Substitutions in a minibinder against an integrase catalytic domain-containing protein

The target, from a Eubacteriales integrase catalytic domain-containing protein: MNHKDAKHFTWDQRLTLERMLKKGFTKAAIASALGKCERSIYYEINRGLCVQQTSGYEFIEVYCPEVAERRYREFLKEKGRDLKIGKDHALARRLEELVMVHGYAPGAALAEIRNNGEVYDTVICENTLYNYIYRGDVFLQLTPEHLHNKGRRHYAANSKRQAARSSNGKSIETRPQEVKARGSFGHWEMDSIMGCKGSKKALLVLTERRTRMGIVMLLEDHTAASVVKAINRLERRFGKLFYKLFKSITVDNGCEFQDFEGIEAAHRRKGKRTVVFFCHPYSAFERGSNENMNRLIRRFFPKGTSFDTVTPEEVRAAEKWVNSYPRKLLGWQSAATLFEKELLSA

The starting binder, 88 residues long: GESDDDRRRRNRRRSRRQIRRVNRQIRKAKRLMKRSPRNSPDWRKYRRAWHASKRAKKAIKKAAREDDPDLGESLLNVLDFLFPVPPD

Computed backbone of the complex, before any changes:
Amino acid sequence: MNHKDAKHFTWDQRLTLERMLKKGFTKAAIASALGKCERSIYYEINRGLCVQQTSGYEFIEVYCPEVAERRYREFLKEKGRDLKIGKDHALARRLEELVMVHGYAPGAALAEIRNNGEVYDTVICENTLYNYIYRGDVFLQLTPEHLHNKGRRHYAANSKRQAARSSNGKSIETRPQEVKARGSFGHWEMDSIMGCKGSKKALLVLTERRTRMGIVMLLEDHTAASVVKAINRLERRFGKLFYKLFKSITVDNGCEFQDFEGIEAAHRRKGKRTVVFFCHPYSAFERGSNENMNRLIRRFFPKGTSFDTVTPEEVRAAEKWVNSYPRKLLGWQSAATLFEKELLSA
Amino acid sequence: GESDDDRRRRNRRRSRRQIRRVNRQIRKAKRLMKRSPRNSPDWRKYRRAWHASKRAKKAIKKAAREDDPDLGESLLNVLDFLFPVPPD
């Protein structure tokens, strides 16, 4: 009986949790400080999860004590109700299809249903859907084994070591303020994805920073010449709109990006077609768009893939899936939807 | 080089081809929408593609009036990028 009391947080504990999360403490440290187990910290963070929009279309998750308190009291009111999604066979089958066949995370599956205007007898939230999956008595086939977010850290800062070398190109510090804050359209991050050892081909990935729209191209090899040729193909593809759509491209200091003058050189007009910026060694957030994109692309091309066996058609299919996928960081909208909004408003 | 009259004739031919291409896209998106169960995910997807193709047609016709088939081609490529419709 006492486990109910042991599982709730006082208002002071919620305020302390908020302060410690803002200062970057680990869940283990917070658990020790509050006299709670790490699992209790995990559930409380999720209870108080509040989504805030940045200056672009990106949404971040923060812990809000007021939201946690409200949701806890709502949970207490809901505790005695019978919820029988199992009687809504159409919704259950649709959720199984989205998660099991199309590879959607539970939140994305619910977002797809909402975005499509699909109507069912029952409406459930993401937390309820996870609970039903883990119960094992709601779905015929859908189990926790179908979930794709295993091993992902919650609210822990993820740091990726950057290459330490510098380049002769423009530093990311010279980007205008609105580009730094993801406030304007037409600014891309570019990166490459290597295949298994011995693979000659690689993928080139461009991600538009405001909308997260992706372009994925197969490179014949991992060289600066191949990257320049890929950008030449994009200039041909988009023609006059290229200069409006690709105002800048930000890269790391990889060897494949060192021909920045070739990337910038226009072939269909006088002057430059775009502006290339190079990342700072310690500015991981400046590359976050490509990291998220690369994670989604890895669902199609796991580590160890030989890109020498990958066809352009497979690359286009992956690009299409990623651009239509409802993404949590975009408020469950797709990159393609947001990209269209920017084109229409231009 | 090419005279201004020759360039205009070539550009008009290109623009007519582009209008035919977007008209085919409009018809195809509408067919795919109608073959999908009403209000299904595919129906909504193809309805969006149908509307986007009609908007692109307006922009392509404007580019044609301005003697700018290069812009017309760019608009078709953006339409395909955002709203790909399967072949056939």

The site is mostly helical. Binder helix 2 faces a polar patch around target R94, N116 and E118, and also reaches target E340. Binder helix 3 lies on a largely hydrophobic surface that includes target M213, I215, F238, L241 and L343.

All structures and effects on binding here come from a computer model, not from measurement. Each mutant is made from and compared with the reference, the best design so far, which is initially the starting binder.

What happens with R55E in helix 2 and D68H in the following loop? Predicted affinity falls sharply. In the reference, binder R55 forms a salt bridge with target E340, and binder D68 with target K240. The model cannot place the mutant reliably. Setting glutamate against glutamate while removing the lysine's acidic partner is a plausible cause, but the effects cannot be separated.

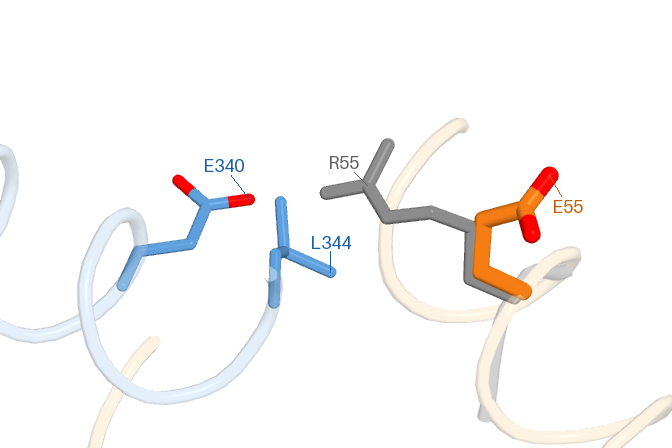
R55E is overlaid on the reference pose near target E340 and L344, with the old side chain gray, the new one orange and target residues blue. Each close-up shows one of several predicted models, with close polar atoms joined by dashes; the description keeps to bonds found in a majority of the models.

How do P41Y and R44S, both in helix 2, fare together? By the model, this mutant is far less likely to bind. Binder P41 rests against target R94 and E118, while binder R44 hydrogen-bonds to the backbone of target N116 and G117. No dependable pose emerges for the mutant, so crowding by tyrosine and lost reach with serine are only possibilities.

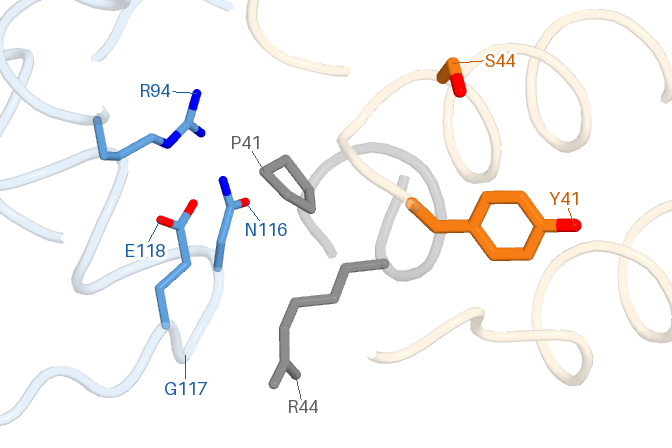
P41Y and R44S are superimposed on the reference pose beside target R94, N116, G117 and E118.

What about R44Y combined with S74F in helix 3? The pair is predicted to be strongly deleterious. The small binder S74 hydrogen-bonds to the backbone of target F238 and K240. A phenyl ring lacks the hydroxyl and may not fit so close to the main chain, although the mutant's placement is uncertain and neither substitution is tested alone here.

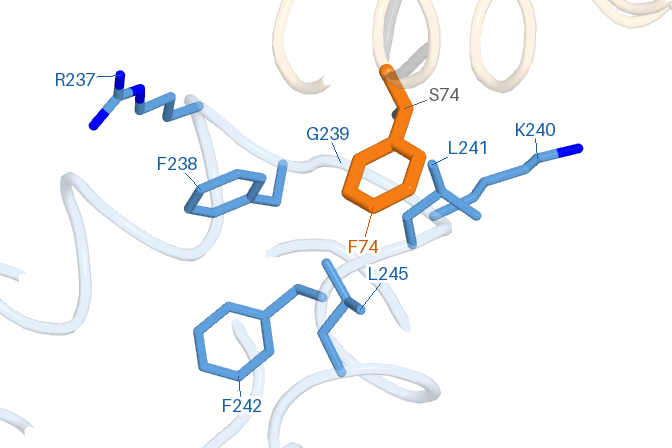
S74F is laid onto the reference pose among target residues R237 to F242 and L245.

What does R44F do on its own? Predicted affinity increases, and the mutant becomes the reference. Arginine's hydrogen bonds to the target backbone give way to ring packing against target N116 and E118, suggesting that a flat aromatic face suits these polar side chains. Shifts elsewhere may contribute: binder R48 gains a salt bridge with target E112, while helix 3 both gains and loses packing.

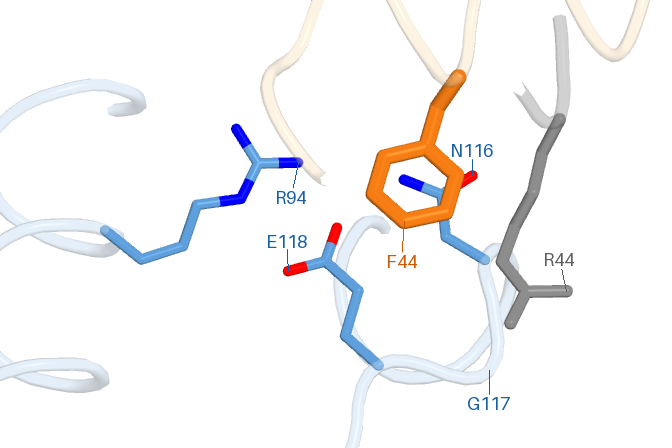
R44F is shown with target R94, N116, G117 and E118.

How does the binder respond to D70E in helix 3 with P84W in the terminal loop? The combination is expected to reduce affinity and is not kept. Binder position 70 still touches target K240, position 84 still touches target K320, and binder F81 regains contact with target F339. These contacts do not explain the decline.

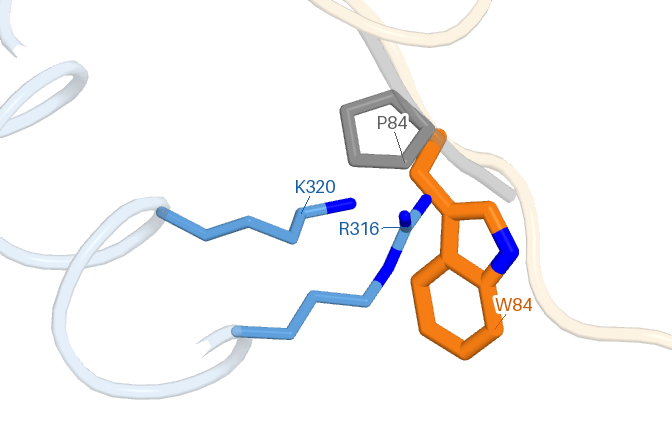
P84W appears beside target R316 and K320.

What follows from R55K in helix 2? Predicted affinity is lower, so arginine stays. Lysine keeps the positive charge but loses the salt bridge to target E340 and only grazes target L344. The bridge from binder R48 to target E112 also disappears. Arginine's longer reach and broad guanidinium group seem to matter beyond charge alone.

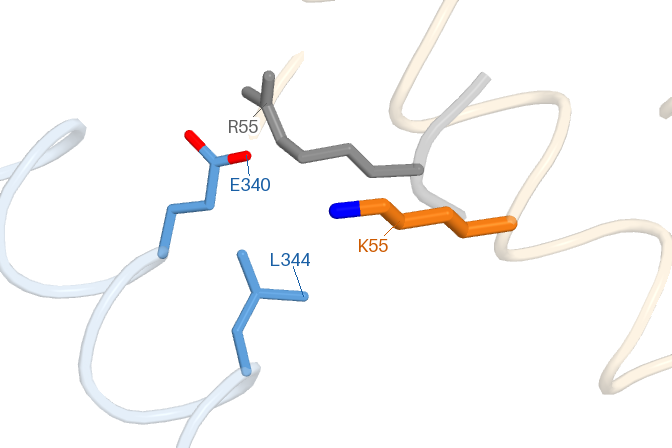
R55K is shown with target E340 and L344.

What is the effect of P41S in helix 2 with F83W in the terminal loop? Predicted affinity is much higher, and both substitutions enter the reference. Where proline only packed against target R94, E97 and H102, binder S41 hydrogen-bonds to each, and its backbone also bonds to E97. Binder F83 lay against target A336 and E340, whereas tryptophan covers A336 and T337 and hydrogen-bonds to E340. Both new residues offer donors to polar surroundings, so either or both could account for the gain.

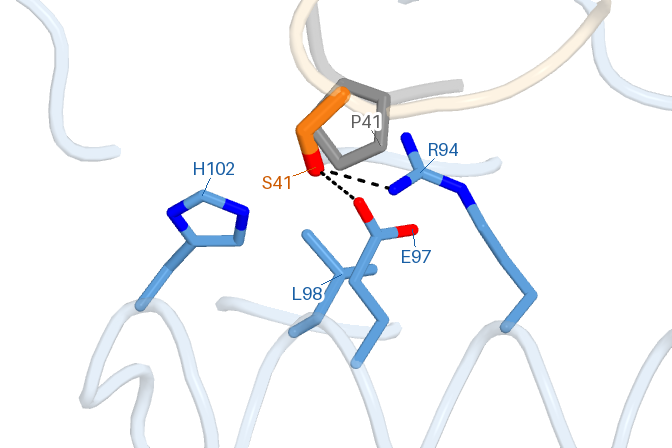
P41S is shown among target R94, E97, L98 and H102.

How does A56F in helix 2 fare? It is expected to enhance affinity and is carried forward. Alanine makes no consistent contact, but phenylalanine reaches target E340, L343 and L344. The ring probably buries leucine surface that a methyl group is too short to cover.

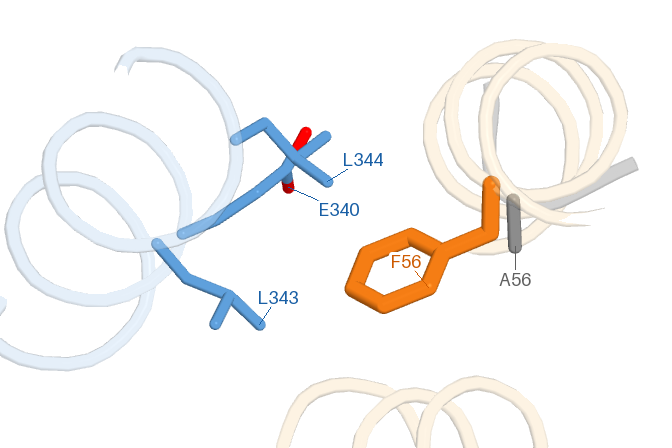
A56F appears with target E340, L343 and L344.

What does R47T in helix 2 change? It is predicted to be neutral, and the reference stands. Binder R47 hydrogen-bonds to the backbone of target N116, while threonine has no lasting contact. That bond apparently adds little, perhaps because water can replace it.

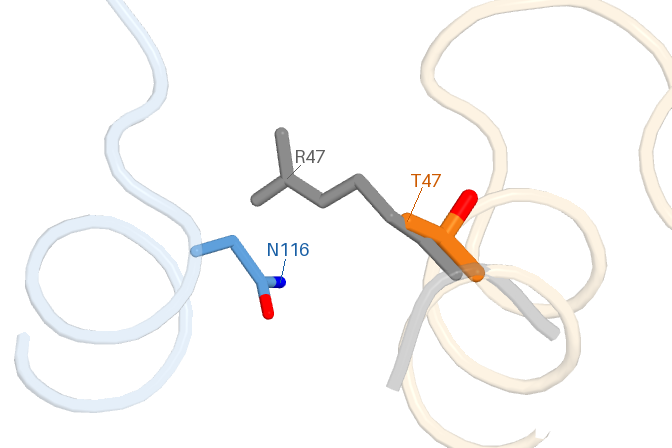
R47T is shown beside target N116.

What happens with S41N in helix 2? Predicted affinity is about the same, and serine is retained. Asparagine preserves the hydrogen bonds to target R94 and H102 and the backbone bond to target E97, losing the side-chain bond to E97. Another compact polar residue thus seems able to do the job.

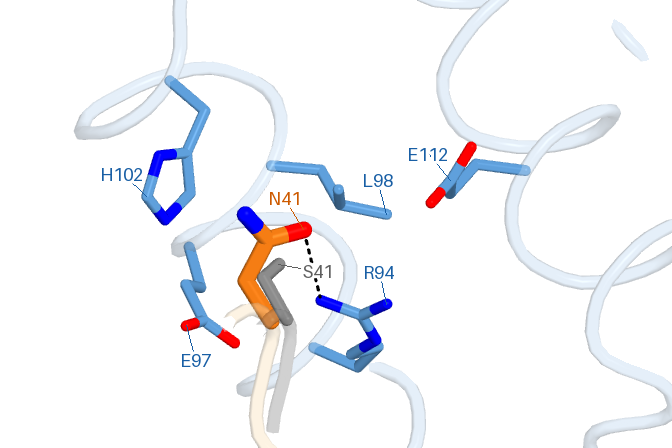
S41N is drawn with target R94, E97, L98, H102 and E112.

How do W83Y and P84G in the terminal loop fare together? By the model, the mutant is about as likely to bind as the reference, which stays. Tyrosine, like tryptophan, hydrogen-bonds to target E340, though the packing against target A336 and T337 is gone. Glycine swaps proline's packing against target K320 for a backbone hydrogen bond, and the backbone of binder D80 bonds to target R316. Gains and losses may cancel.

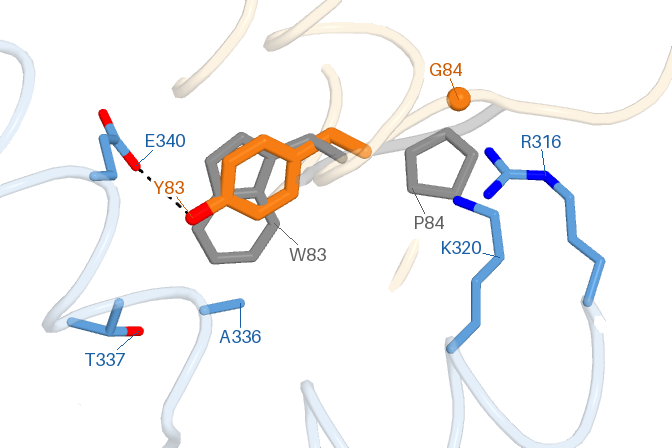
W83Y and P84G are shown with target R316, K320, A336, T337 and E340.

What comes of R48V in helix 2? Predicted affinity hardly moves, and valine is not adopted. Binder R48 forms a salt bridge with target E112 and a hydrogen bond with target N116, while valine merely brushes N116. The cost of desolvating and ordering arginine may offset what these bonds provide.

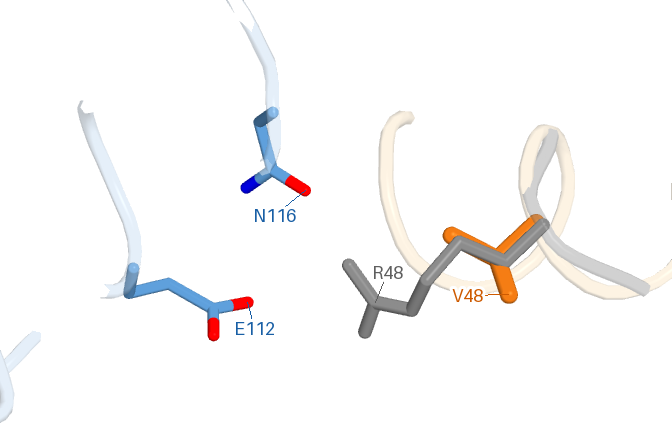
R48V appears near target E112 and N116.

How does D70L in helix 3 compare? It is expected to leave affinity much as it is, so aspartate remains. Binder D70 leans on target K240 without a salt bridge, and leucine scarcely reaches it. This contact appears to contribute little.

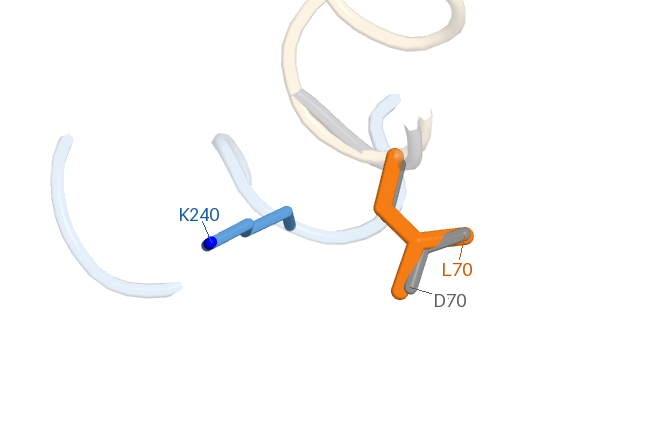
D70L is shown next to target K240.

What is the result of F81I in helix 3? The substitution is predicted to be neutral and is left out. Binder F81 touches target M213, I215, R237 and F238, and isoleucine keeps only R237 and F238. A smaller hydrophobic side chain seems sufficient here.

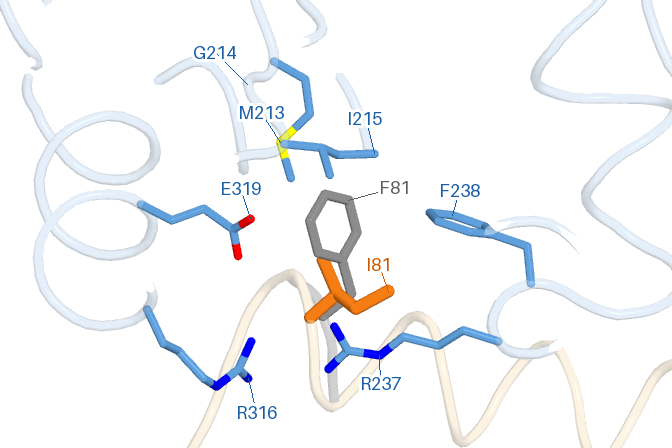
F81I is shown among target M213, I215, R237, F238 and their neighbours.

What does F44Y in helix 2 do? Predicted affinity is essentially unchanged, and phenylalanine stays. Tyrosine still lies against target N116 and E118, though no longer against target R94, consistent with the ring being the useful feature. This points toward S74F as the problem in the earlier pairing with R44Y, although the rest of the binder has since changed.

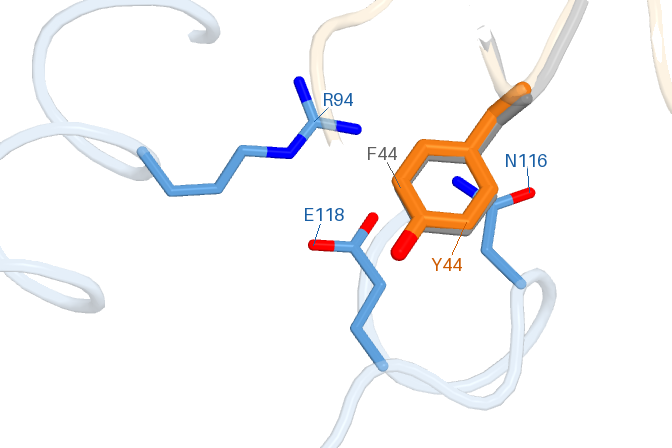
F44Y is drawn with target R94, N116 and E118.

How does F81W in helix 3 fare? The model finds it about as likely to bind, and the reference is kept. Tryptophan retains contact with target M213, I215 and F238, leaves R237, and adds packing against E319 and F339. It also hydrogen-bonds to target E319 and, through its backbone, to target R316. The added contacts bring no clear predicted benefit, which suggests that size matters little here.

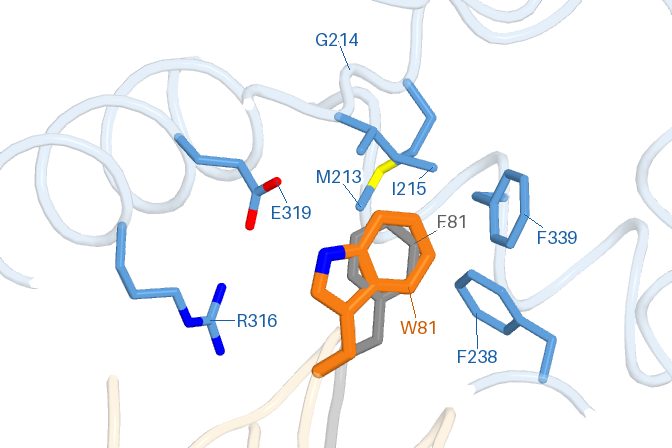
F81W is shown among target residues including M213, I215, F238, R316, E319 and F339.

The best design carries P41S, R44F, A56F and F83W, and its predicted affinity is far higher than that of the start, with a confidently modelled interface. Its sequence is: GESDDDRRRRNRRRSRRQIRRVNRQIRKAKRLMKRSPRNSSDWFKYRRAWHASKRFKKAIKKAAREDDPDLGESLLNVLDFLWPVPPD

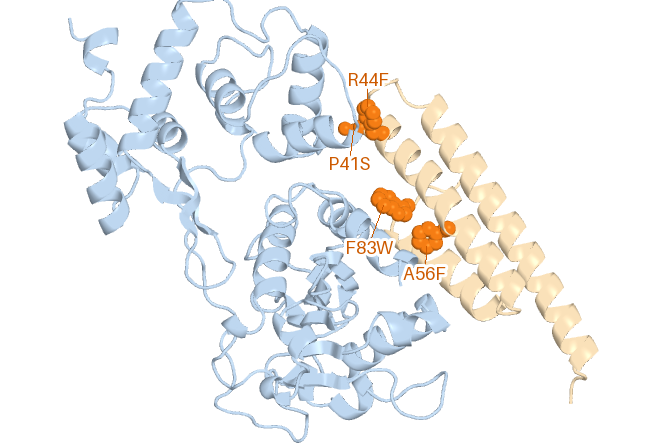
The whole final complex has the target in pale blue, the binder in pale orange and the side chains that differ from the start as orange spheres.

Against this target, the predictions favor a helix 2 with a compact polar residue at binder position 41, facing target R94, E97 and H102, and an aromatic ring at position 44, over target N116 and E118. They also favor arginine at binder position 55 for target E340, and phenylalanine at position 56 for target L343 and L344. An aromatic hydrogen-bond donor appears to suit binder position 83, though its share of the gain cannot be separated from that of position 41.

In helix 3, binder L71, L75, V78, F81 and L82 cover the hydrophobic surface. Of these, only position 81 is varied, and it accepts smaller or larger hydrophobic residues. Binder positions 47, 48 and 70 each tolerate losing their charge. The predictions argue against lysine at position 55 and, on evidence from paired substitutions only, against an acid at 55, loss of the acid at 68, and bulky rings at 41, 74 or 84.